# Reading a Binder Interface: A Minibinder Against a PARP Domain

## The target and its site

The target is a PARP protein from the rotifer *Rotaria magnacalcarata*, possibly one domain of the full protein. PARP enzymes are best known for transferring ADP-ribose units from NAD+ onto other molecules.

Every structure and every outcome below is computed; none has been measured in a laboratory, so treat them as predictions.

Target sequence: MPRTECRYGKHCWRLDDDHWQKYNHNGRLSQKIVYLFHGTRCSSADSILAHGLNPSTEGRLGPGIYLTTRKAARWVAEHRGNGEMWCVFEVEVDLGHEKVLDGEQDDKRGTWRHEGFHSCRTTHPTWDNVTPKPFPEWCVCNAANCKIVGMVQSGHIVRPGFVHNFNKQIAVASN

The site combines three surfaces. One is an exposed strand, Met151 to His156, running into a loop at Ile157, Val158 and Arg159. Beside it lies a largely nonpolar patch with Cys42, Ala45, Leu49 and Met85. The third is a positively charged edge formed by Arg70 and Arg74.

The binder is a minibinder of 70 residues: an N-terminal loop, a short strand and two long helices.

Starting design: SDEIHIRFEYDYTDPSKLGEIIRQLQRILRRLQRALAAATDPRVRARLQREIREIRFLIRYAQAKLRAAQ

Backbone model:
Amino acid sequence: MPRTECRYGKHCWRLDDDHWQKYNHNGRLSQKIVYLFHGTRCSSADSILAHGLNPSTEGRLGPGIYLTTRKAARWVAEHRGNGEMWCVFEVEVDLGHEKVLDGEQDDKRGTWRHEGFHSCRTTHPTWDNVTPKPFPEWCVCNAANCKIVGMVQSGHIVRPGFVHNFNKQIAVASN
Amino acid sequence: SDEIHIRFEYDYTDPSKLGEIIRQLQRILRRLQRALAAATDPRVRARLQREIREIRFLIRYAQAKLRAAQ
């Protein structure tokens, strides 16, 4: 049976998850709108800006759009770039009903989406040779709940034949 | 690896830095264009053409961000 519409619609002031589970809000899933980050190859950037993110078919939390903090997204972006240009996007995310996984509970990583949750968050362990420490990881089931704010960062590696023996540099312009 | 790699990173969120970012991207673009003009191997040429398209995209993006901030 479809949920009753909240009479305040998308302008509802309620903050509690029980209310948002009980009532529809004109397509809005929750008061929990957050800003998370996605790192990828720069070759995908035009498509992402024009059409949004494409859900992964696989991942530690199952199919969906994977997001993290800005800093972790930068580490992941460089890895995914694999020597080519990489970029980081800021994403406005409607998390809806969020499942938070504590620890390393593998069975819940495959089932949360079938239990009425719209997103899942866990701590990703240190990714050897990619990240210096563990980092938070979100998976969002539906791309419609992720809106691209913009590209916040990009980077590249200059090959040796292009530039002589320079020291490693992280940034040319910083905040 | 024995290769030395130089990493450049650009932050588009501070409008005061966008002018410098654009100038550096334009310098990289000119170097890529010169490399393409000298390249004969079709695979090398294809890779340079992809890189040129990506750098041009970044320049356009940074220019649009700069205009929006004015």

In the starting model, the binder's strand lies along the target's strand, with backbone hydrogen bonds between them. Helix 2 covers the nonpolar patch, and helix 1 sits further out. Each mutant below is built on the best design so far and compared with it.

## The N-terminal loop and the strand

The first mutant, H5P/E54I, is superior by the score, and both mutations are carried forward. In the binder's loop, His5 packs against the target's Ile157; Pro5 touches Ile157 and Arg159. On helix 2, Glu54 rests against Cys42, whereas Ile54 reaches Ser43 and Met85. An isoleucine probably suits the neighborhood of Met85 better than a charged glutamate does, but the two mutations come together and the pose shifts, so neither can take the credit.

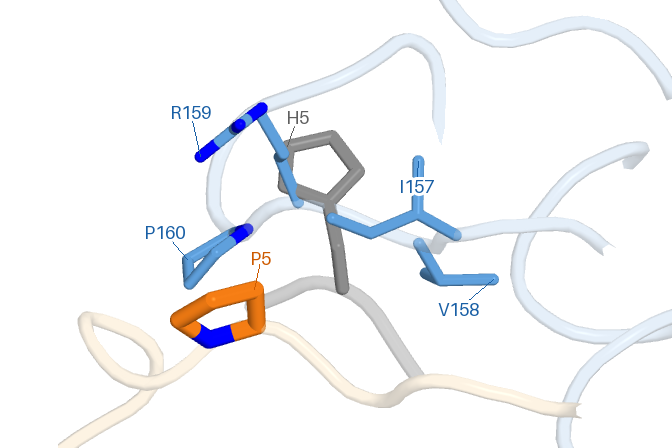
Close-up of H5P, with the old side chain gray, the new one orange and the target's Ile157, Val158, Arg159 and Pro160 blue. Throughout, dashed lines are the polar contacts of just the one model drawn; the discussion ignores those that don't recur across predictions.

Next comes E9R/R27Y, predicted to be harmless: it ranks level with the best design so far, which stays as it is. Glu9, on the binder's strand, forms a salt bridge with the target's Arg74, packs on Trp86 and hydrogen-bonds to Gln153. Arg9 places a like charge near Arg74 but still packs on Trp86, and also on Gln153 and Gln169. That added packing may offset the lost salt bridge. Residue 27, on helix 1, has no steady target contact in either form.

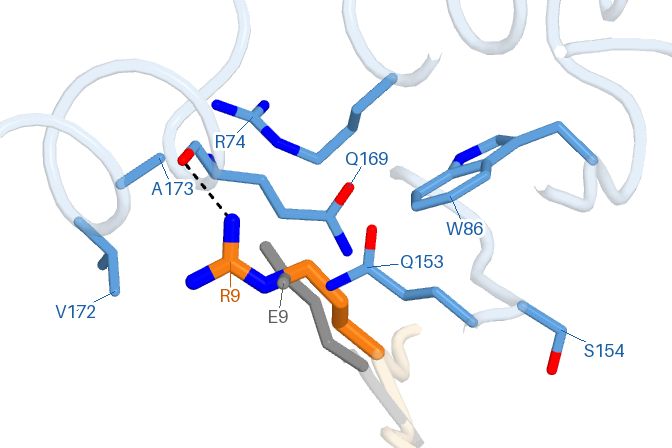
Close-up of E9R, with the target's Arg74, Trp86, Gln153, Ser154, Gln169, Val172 and Ala173.

The mutant E3N/I6T/Q24W is neither favored nor disfavored by the calculation, and the best design so far is kept. Position 3 only grazes the target's Pro160, as glutamate or as asparagine. Thr6 keeps the backbone hydrogen bond with Val158 that Ile6 makes, which may be why this swap is tolerated. On helix 1, Trp24 gains packing on Ile170, where Gln24 has no steady contact. Meanwhile Pro5 loses its packing on Ile157, and Arg7 its packing on Trp75.

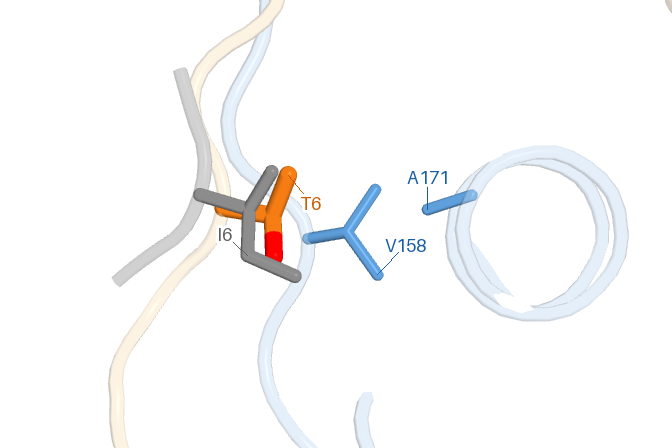
Close-up of I6T, with the target's Val158 and Ala171.

With Y10F/R31K, the predicted effect is again close to nil, and nothing is carried forward. Tyr10, on the binder's strand, pairs through its backbone with the target's Ser154, packs on Gly155 and His156, and hydrogen-bonds to His156. Phe10 keeps only the backbone pairing. On helix 1, Arg31 packs on Val172 and Ala173, while Lys31 finds no steady partner. New contacts elsewhere, such as Glu51 against Met85, may make up for these losses.

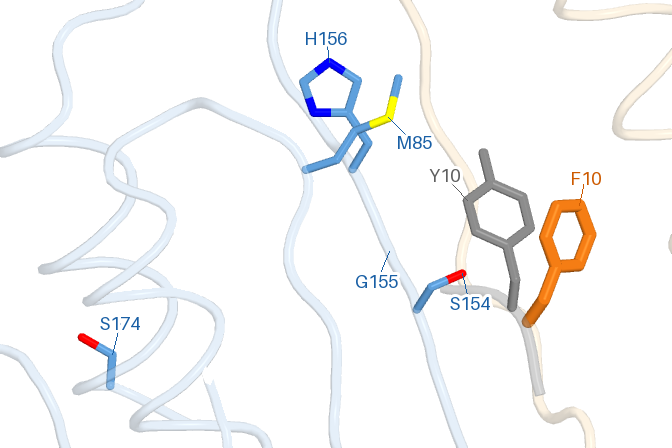
Close-up of Y10F, with the target's Met85, Ser154, Gly155, His156 and Ser174.

The mutant I4L/E9L/D11K is predicted to be strongly harmful, and the best design so far stands. Its model is too uncertain for the new contacts to be read, so only the old ones can guide us. Ile4 merely brushes Pro160. Glu9 has its salt bridge with Arg74, and Asp11 has one with Arg70. The mutant removes both negative charges and sets a lysine where an aspartate had faced an arginine. Charge repulsion is a reasonable suspicion, but the mutations are not separated.

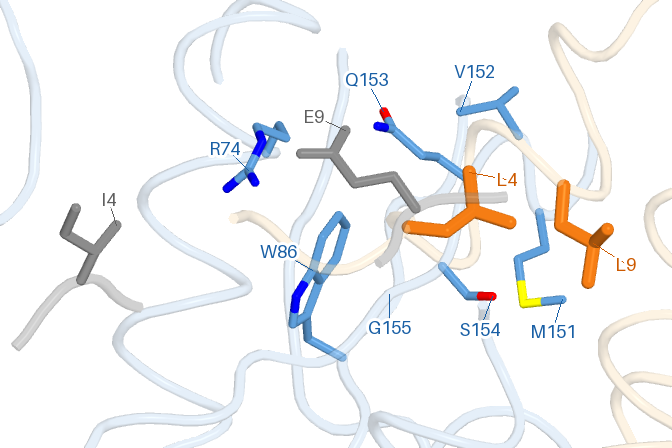
Close-up of E9L and I4L, with the target's Arg74, Trp86, Met151, Val152, Gln153, Ser154 and Gly155.

## The loop around position 7

R7F/R31K comes out level by the score, so the best design so far does not change. Arg7, in the loop before the strand, has a mixed environment: a salt bridge with the target's Glu78, but like charges close by at Arg74 and Arg159. It also packs on Trp75, Glu78 and Ile157. Phe7 keeps only Ile157. The nearby positive charges may have made the arginine's salt bridge worth little, so that losing it costs little. Lys31 again has no steady contact.

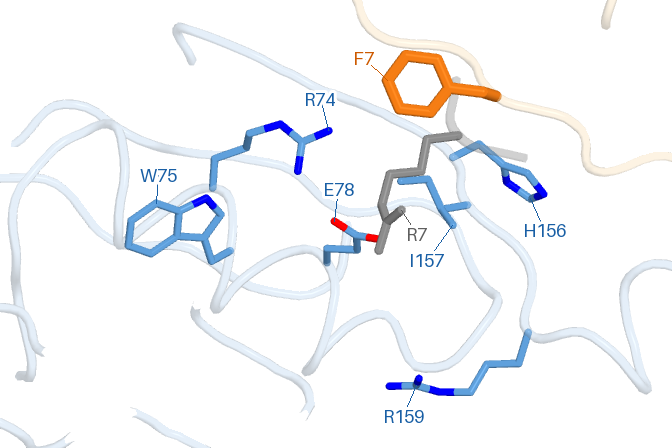
Close-up of R7F, with the target's Arg74, Trp75, Glu78, His156, Ile157 and Arg159.

For E3W/I4R, the calculation sees no real difference, and neither mutation is kept. Trp3 packs on the target's Pro160, which Glu3 scarcely reaches. Arg4 has no steady contact, and Ile4 had little to lose. This end of the loop appears to lie at the rim of the interface, where even a large aromatic side chain adds little predicted benefit.

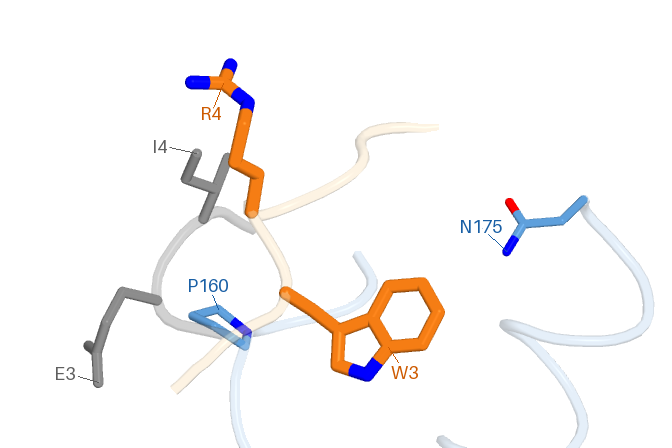
Close-up of E3W and I4R, with the target's Pro160 and Asn175.

P5V/L32M is likewise predicted to be harmless, and the best design so far remains in place. Val5 packs on Ile157 and Arg159, just as Pro5 does; both side chains are compact and nonpolar, which plausibly explains the tie. On helix 1, Leu32 packs on the target's Phe166, while Met32 packs on Ile170 instead. Arg7 loses its contact with Ile157 along the way.

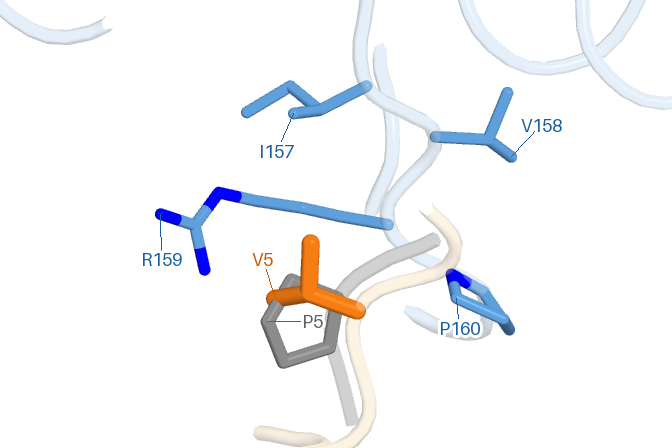
Close-up of P5V, with the target's Ile157, Val158, Arg159 and Pro160.

The mutant R7E/Y10F/Q49R is predicted to strengthen binding, and all its mutations are carried forward. Glu7 forms a salt bridge with the target's Arg159, and its side chain hydrogen-bonds to the backbone of Val158. A negative charge seems a better match than arginine for this positively charged corner. Phe10 keeps the backbone pairing with Ser154 but gives up the tyrosine's contacts with His156. Residue 49, on helix 2, has no steady contact before or after. The pose also shifts, bringing Phe8 against Met85, so the gain cannot be assigned to one mutation.

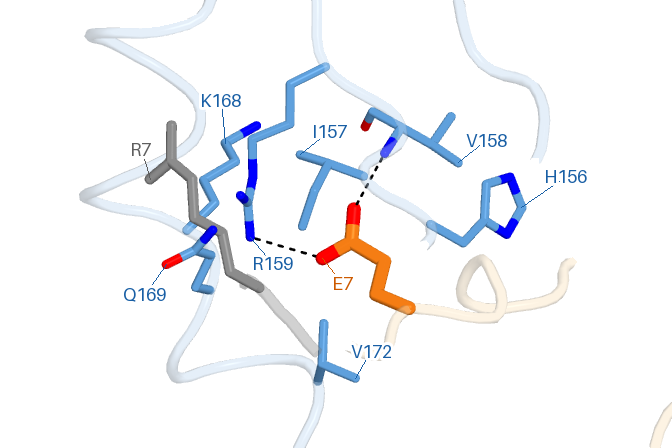
Close-up of R7E, with the target's His156, Ile157, Val158, Arg159, Lys168, Gln169 and Val172.

## The strand's end and helix 2

E7R/Y61S is inferior by the score, and by a wide margin; the best design so far is retained. Arg7 only grazes His156, Ile157 and Val158, without glutamate's salt bridge. On helix 2, Tyr61 packs on the target's Leu49 and Met151, and its side chain hydrogen-bonds to the backbone of Met151. Ser61 has no steady contact at all. Since arginine at position 7 was present in earlier, better-ranked designs, the small serine is the likelier cause of so large a drop, though no mutant isolates it.

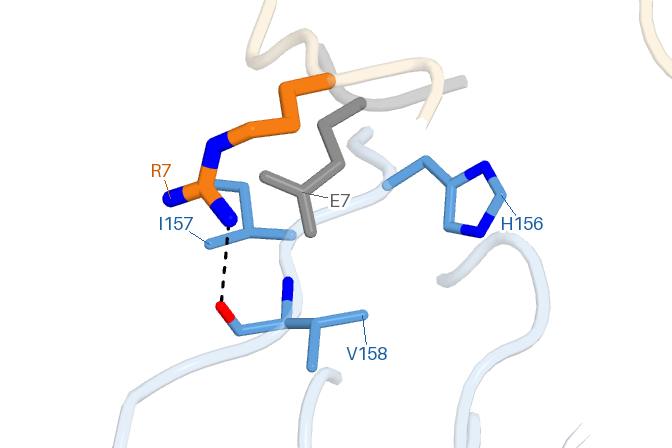
Close-up of E7R, with the target's His156, Ile157 and Val158.

The mutant F10I/Y12P/I28F is heavily disfavored by the calculation, and none of it is kept. Tyr12, just after the strand, packs on the target's Met151, Val152, Gln153 and Ser154, pairs through its backbone with Val152, and hydrogen-bonds to Ser154. Pro12 scarcely touches Arg70. Ile10 now pairs with Val152 instead of Ser154, and Phe28 on helix 1 packs on His156, Val158, Phe162 and Phe166. The whole pose is different. Proline is generally a poor fit for backbone pairing, which may contribute.

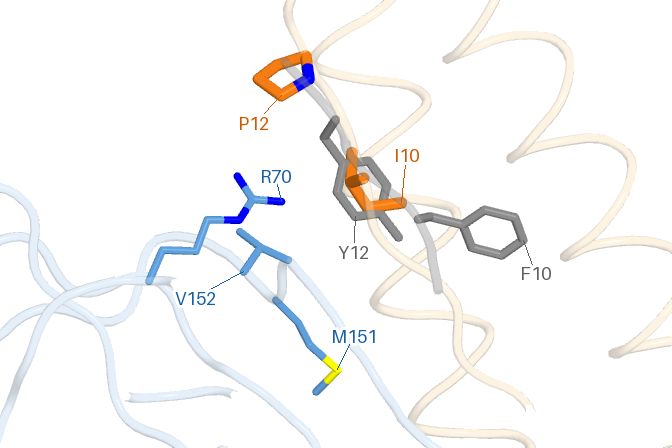
Close-up of Y12P and F10I, with the target's Arg70, Met151 and Val152.

I4V/F8Y/I55D is predicted to weaken binding greatly, so the best design so far carries on unchanged. Position 4 has no steady contact in either form. Phe8, on the strand, packs on the target's Met85, Ser154, Gly155 and His156; Tyr8 keeps the backbone pairing with His156 but packs only on His156 and Val158. On helix 2, Asp55 still sits against Met85, as Ile55 does. A charged side chain beside a nonpolar methionine is a likely liability, but the altered position 8 may matter too.

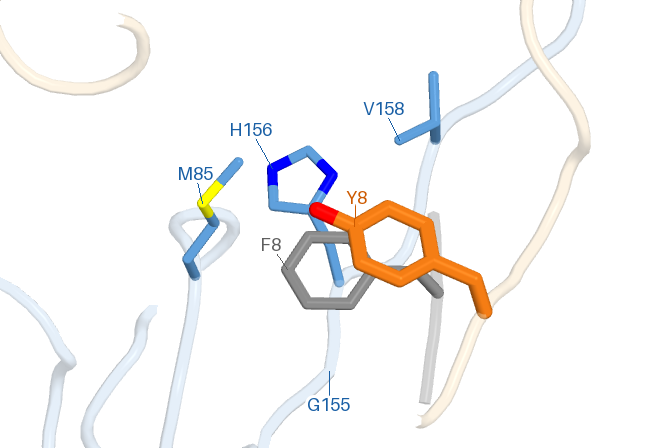
Close-up of F8Y, with the target's Met85, Gly155, His156 and Val158.

A38Q/E51Y/I55V scores about level, and the best design so far stays. Here the contacts look richer. Glu51, on helix 2, packs only on the target's Met85, whereas Tyr51 packs on Glu84, Met85, His156 and Phe166, and its side chain hydrogen-bonds to His156 and to the backbone of Gly83. Val55 holds Ile55's place on Met85, and Gln38 on helix 1 gains Ala173. The contacts do not explain why none of this yields a predicted gain.

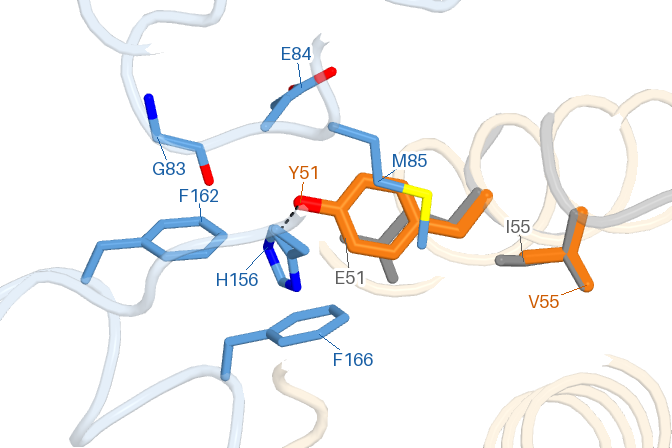
Close-up of E51Y and I55V, with the target's Gly83, Glu84, Met85, His156, Phe162 and Phe166.

The mutant F10I/Y12F is inferior by the score, plainly though not drastically, and is set aside. Ile10 keeps the backbone pairing with Ser154. Phe12 keeps the tyrosine's packing and its backbone pairing with Val152, but loses the side-chain hydrogen bond to Ser154. The missing hydroxyl is a plausible part of the cost. Glu7 also loses its hydrogen bond to the backbone of Val158, so the blame remains shared.

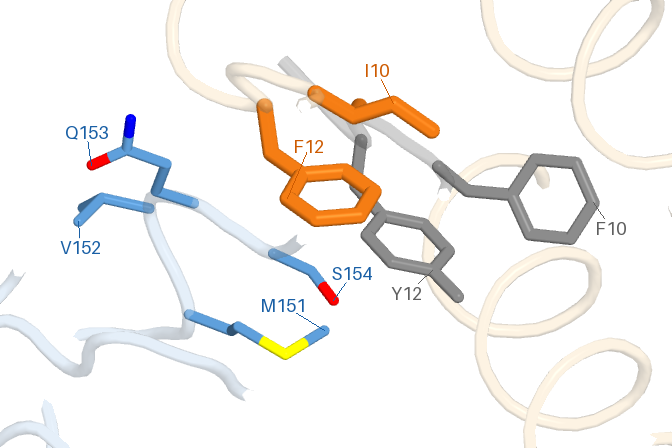
Close-up of Y12F and F10I, with the target's Met151, Val152, Gln153 and Ser154.

F57Y/L58Y is predicted to be severely harmful, and both positions stay as they were. These helix 2 neighbors face the nonpolar patch. Phe57 packs on the target's Ala45, Asp46, Leu49 and Met151; Tyr57 loses Met151. Leu58 packs on Met151 and Ser154, while Tyr58 adds Cys42 and a side-chain hydrogen bond to the backbone of Trp86. Bringing extra polar groups into a mostly nonpolar contact may cost more than that bond returns.

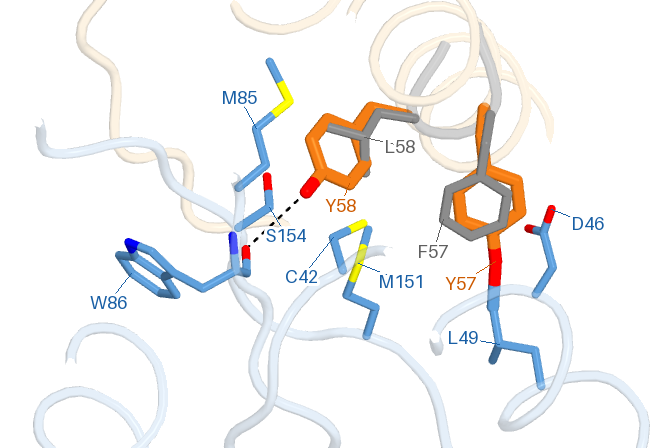
Close-up of F57Y and L58Y, with the target's Cys42, Asp46, Leu49, Met85, Trp86, Met151 and Ser154.

## The strand's core and the helices behind it

The mutant I6R/F8R/F10H is strongly disfavored by the calculation, and the best design so far holds. Arg6 loses Ile6's backbone hydrogen bond to the target's His156 and sits near the like charge of Arg74. Arg8 only skims Ser154, Gly155 and His156, losing both the packing and the backbone pairing of Phe8. His10 keeps its backbone pairing with Ser154. A charged arginine is probably a poor substitute for the nonpolar phenylalanine at position 8, but three changes came at once.

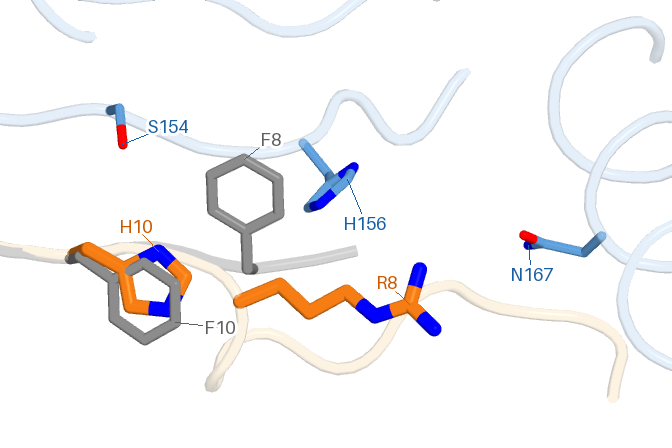
Close-up of F8R and F10H, with the target's Ser154, His156 and Asn167.

With P5E/F8L/F57W, binding is predicted to weaken sharply, and no mutation is kept. Glu5 makes only slight contact with Val158, where Pro5 packs. Leu8 keeps the backbone pairing with His156 but loses the packing of Phe8. Trp57 holds all of Phe57's contacts and adds a hydrogen bond to the target's Asp46, so its contacts offer no obvious fault. The smaller, non-aromatic Leu8 is a reasonable suspect, not an established one.

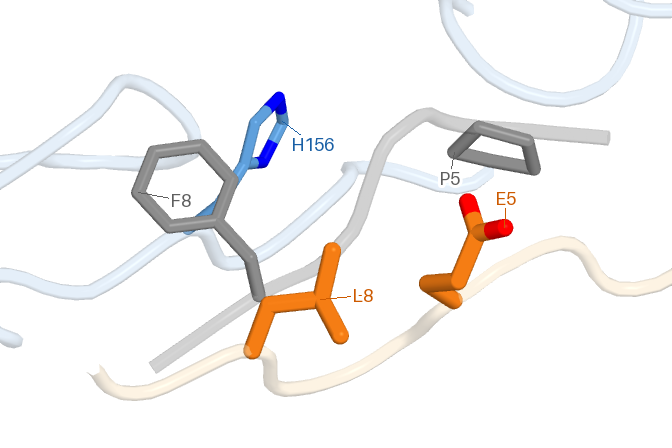
Close-up of F8L and P5E, with the target's His156.

The mutant R31P/L58A is predicted to be greatly harmful, and the best design so far is left unchanged. On helix 1, Arg31 has no steady contact, while Pro31 packs on the target's Phe166 and Gln169. On helix 2, Leu58 packs on Met151 and Ser154; Ala58 barely meets His156. Alanine is probably too small to replace leucine here, though a proline within a helix could also disturb the fold, and the two effects cannot be separated.

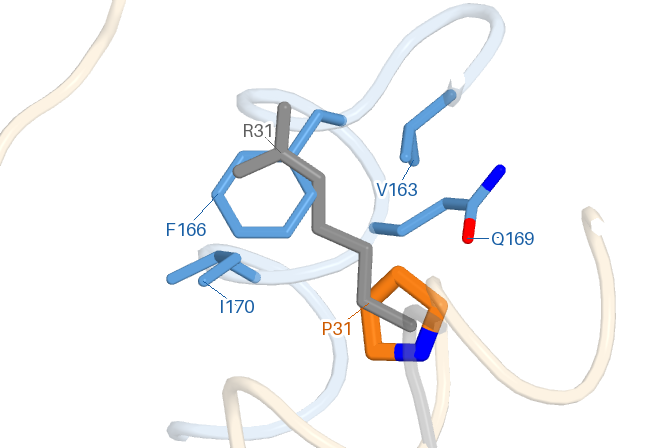
Close-up of R31P, with the target's Val163, Phe166, Gln169 and Ile170.

## The assembled interface

The overall best is therefore the design carrying H5P, E54I, R7E, Y10F and Q49R. It ranks far above the starting design, and its predicted interface is modelled with confidence.

Final design: SDEIPIEFEFDYTDPSKLGEIIRQLQRILRRLQRALAAATDPRVRARLRREIRIIRFLIRYAQAKLRAAQ

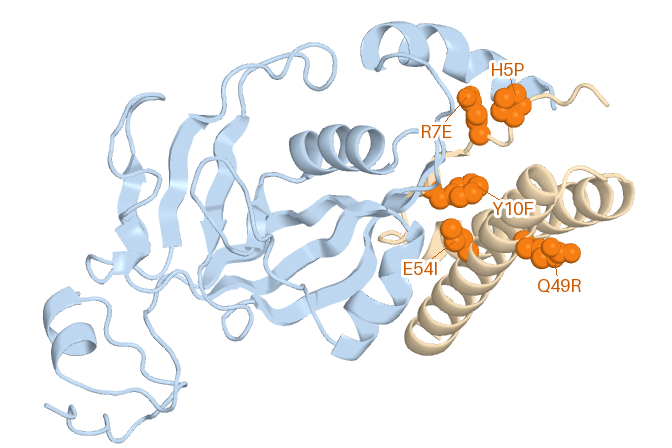
The whole final complex, with the target pale blue, the binder pale orange and the side chains that differ from the start shown as orange spheres.

## What this target wants from a binder

The predictions favor a strand that pairs with the target's Val152 to His156, with binder positions 8, 10 and 12 as its main anchors. Position 8 appears to want phenylalanine: tyrosine, arginine and leucine all appear in mutants that rank far lower, though always with other changes. Position 12 favors tyrosine, which combines packing, backbone pairing and a hydrogen bond to Ser154. Position 10 accepts tyrosine or phenylalanine; isoleucine and histidine there appear only in losing combinations.

Helix 2 should present a well-filled, mostly nonpolar face to Leu49, Met85 and Met151. The predictions favor phenylalanine at 57, leucine at 58 and tyrosine at 61, whose hydrogen bond to the backbone of Met151 shows that a well-placed polar group can belong here. Isoleucine suits 54, and isoleucine or valine suits 55. Small replacements at 58 and 61, and a charge at 55, are best avoided, although none was tested alone.

Along the positively charged edge, acids look suitable: glutamate at 7 near Arg159, glutamate at 9 near Arg74, and aspartate at 11 near Arg70. The evidence is uneven. Arginine at 9 is tolerated in one mutant, and phenylalanine at 7 ranks level with arginine there. Lysine at 11 appears only in a badly ranked combination.

At position 5, a compact nonpolar residue, proline or valine, is a sensible choice. Positions 3 and 4 offer little leverage, as does position 31 on helix 1, where lysine is harmless but proline is a risk. Finally, extra contacts do not guarantee a better predicted binder, as the tyrosine at 51 shows. The predictions favor protecting the strand pairing and the nonpolar face of helix 2 before decorating the rim.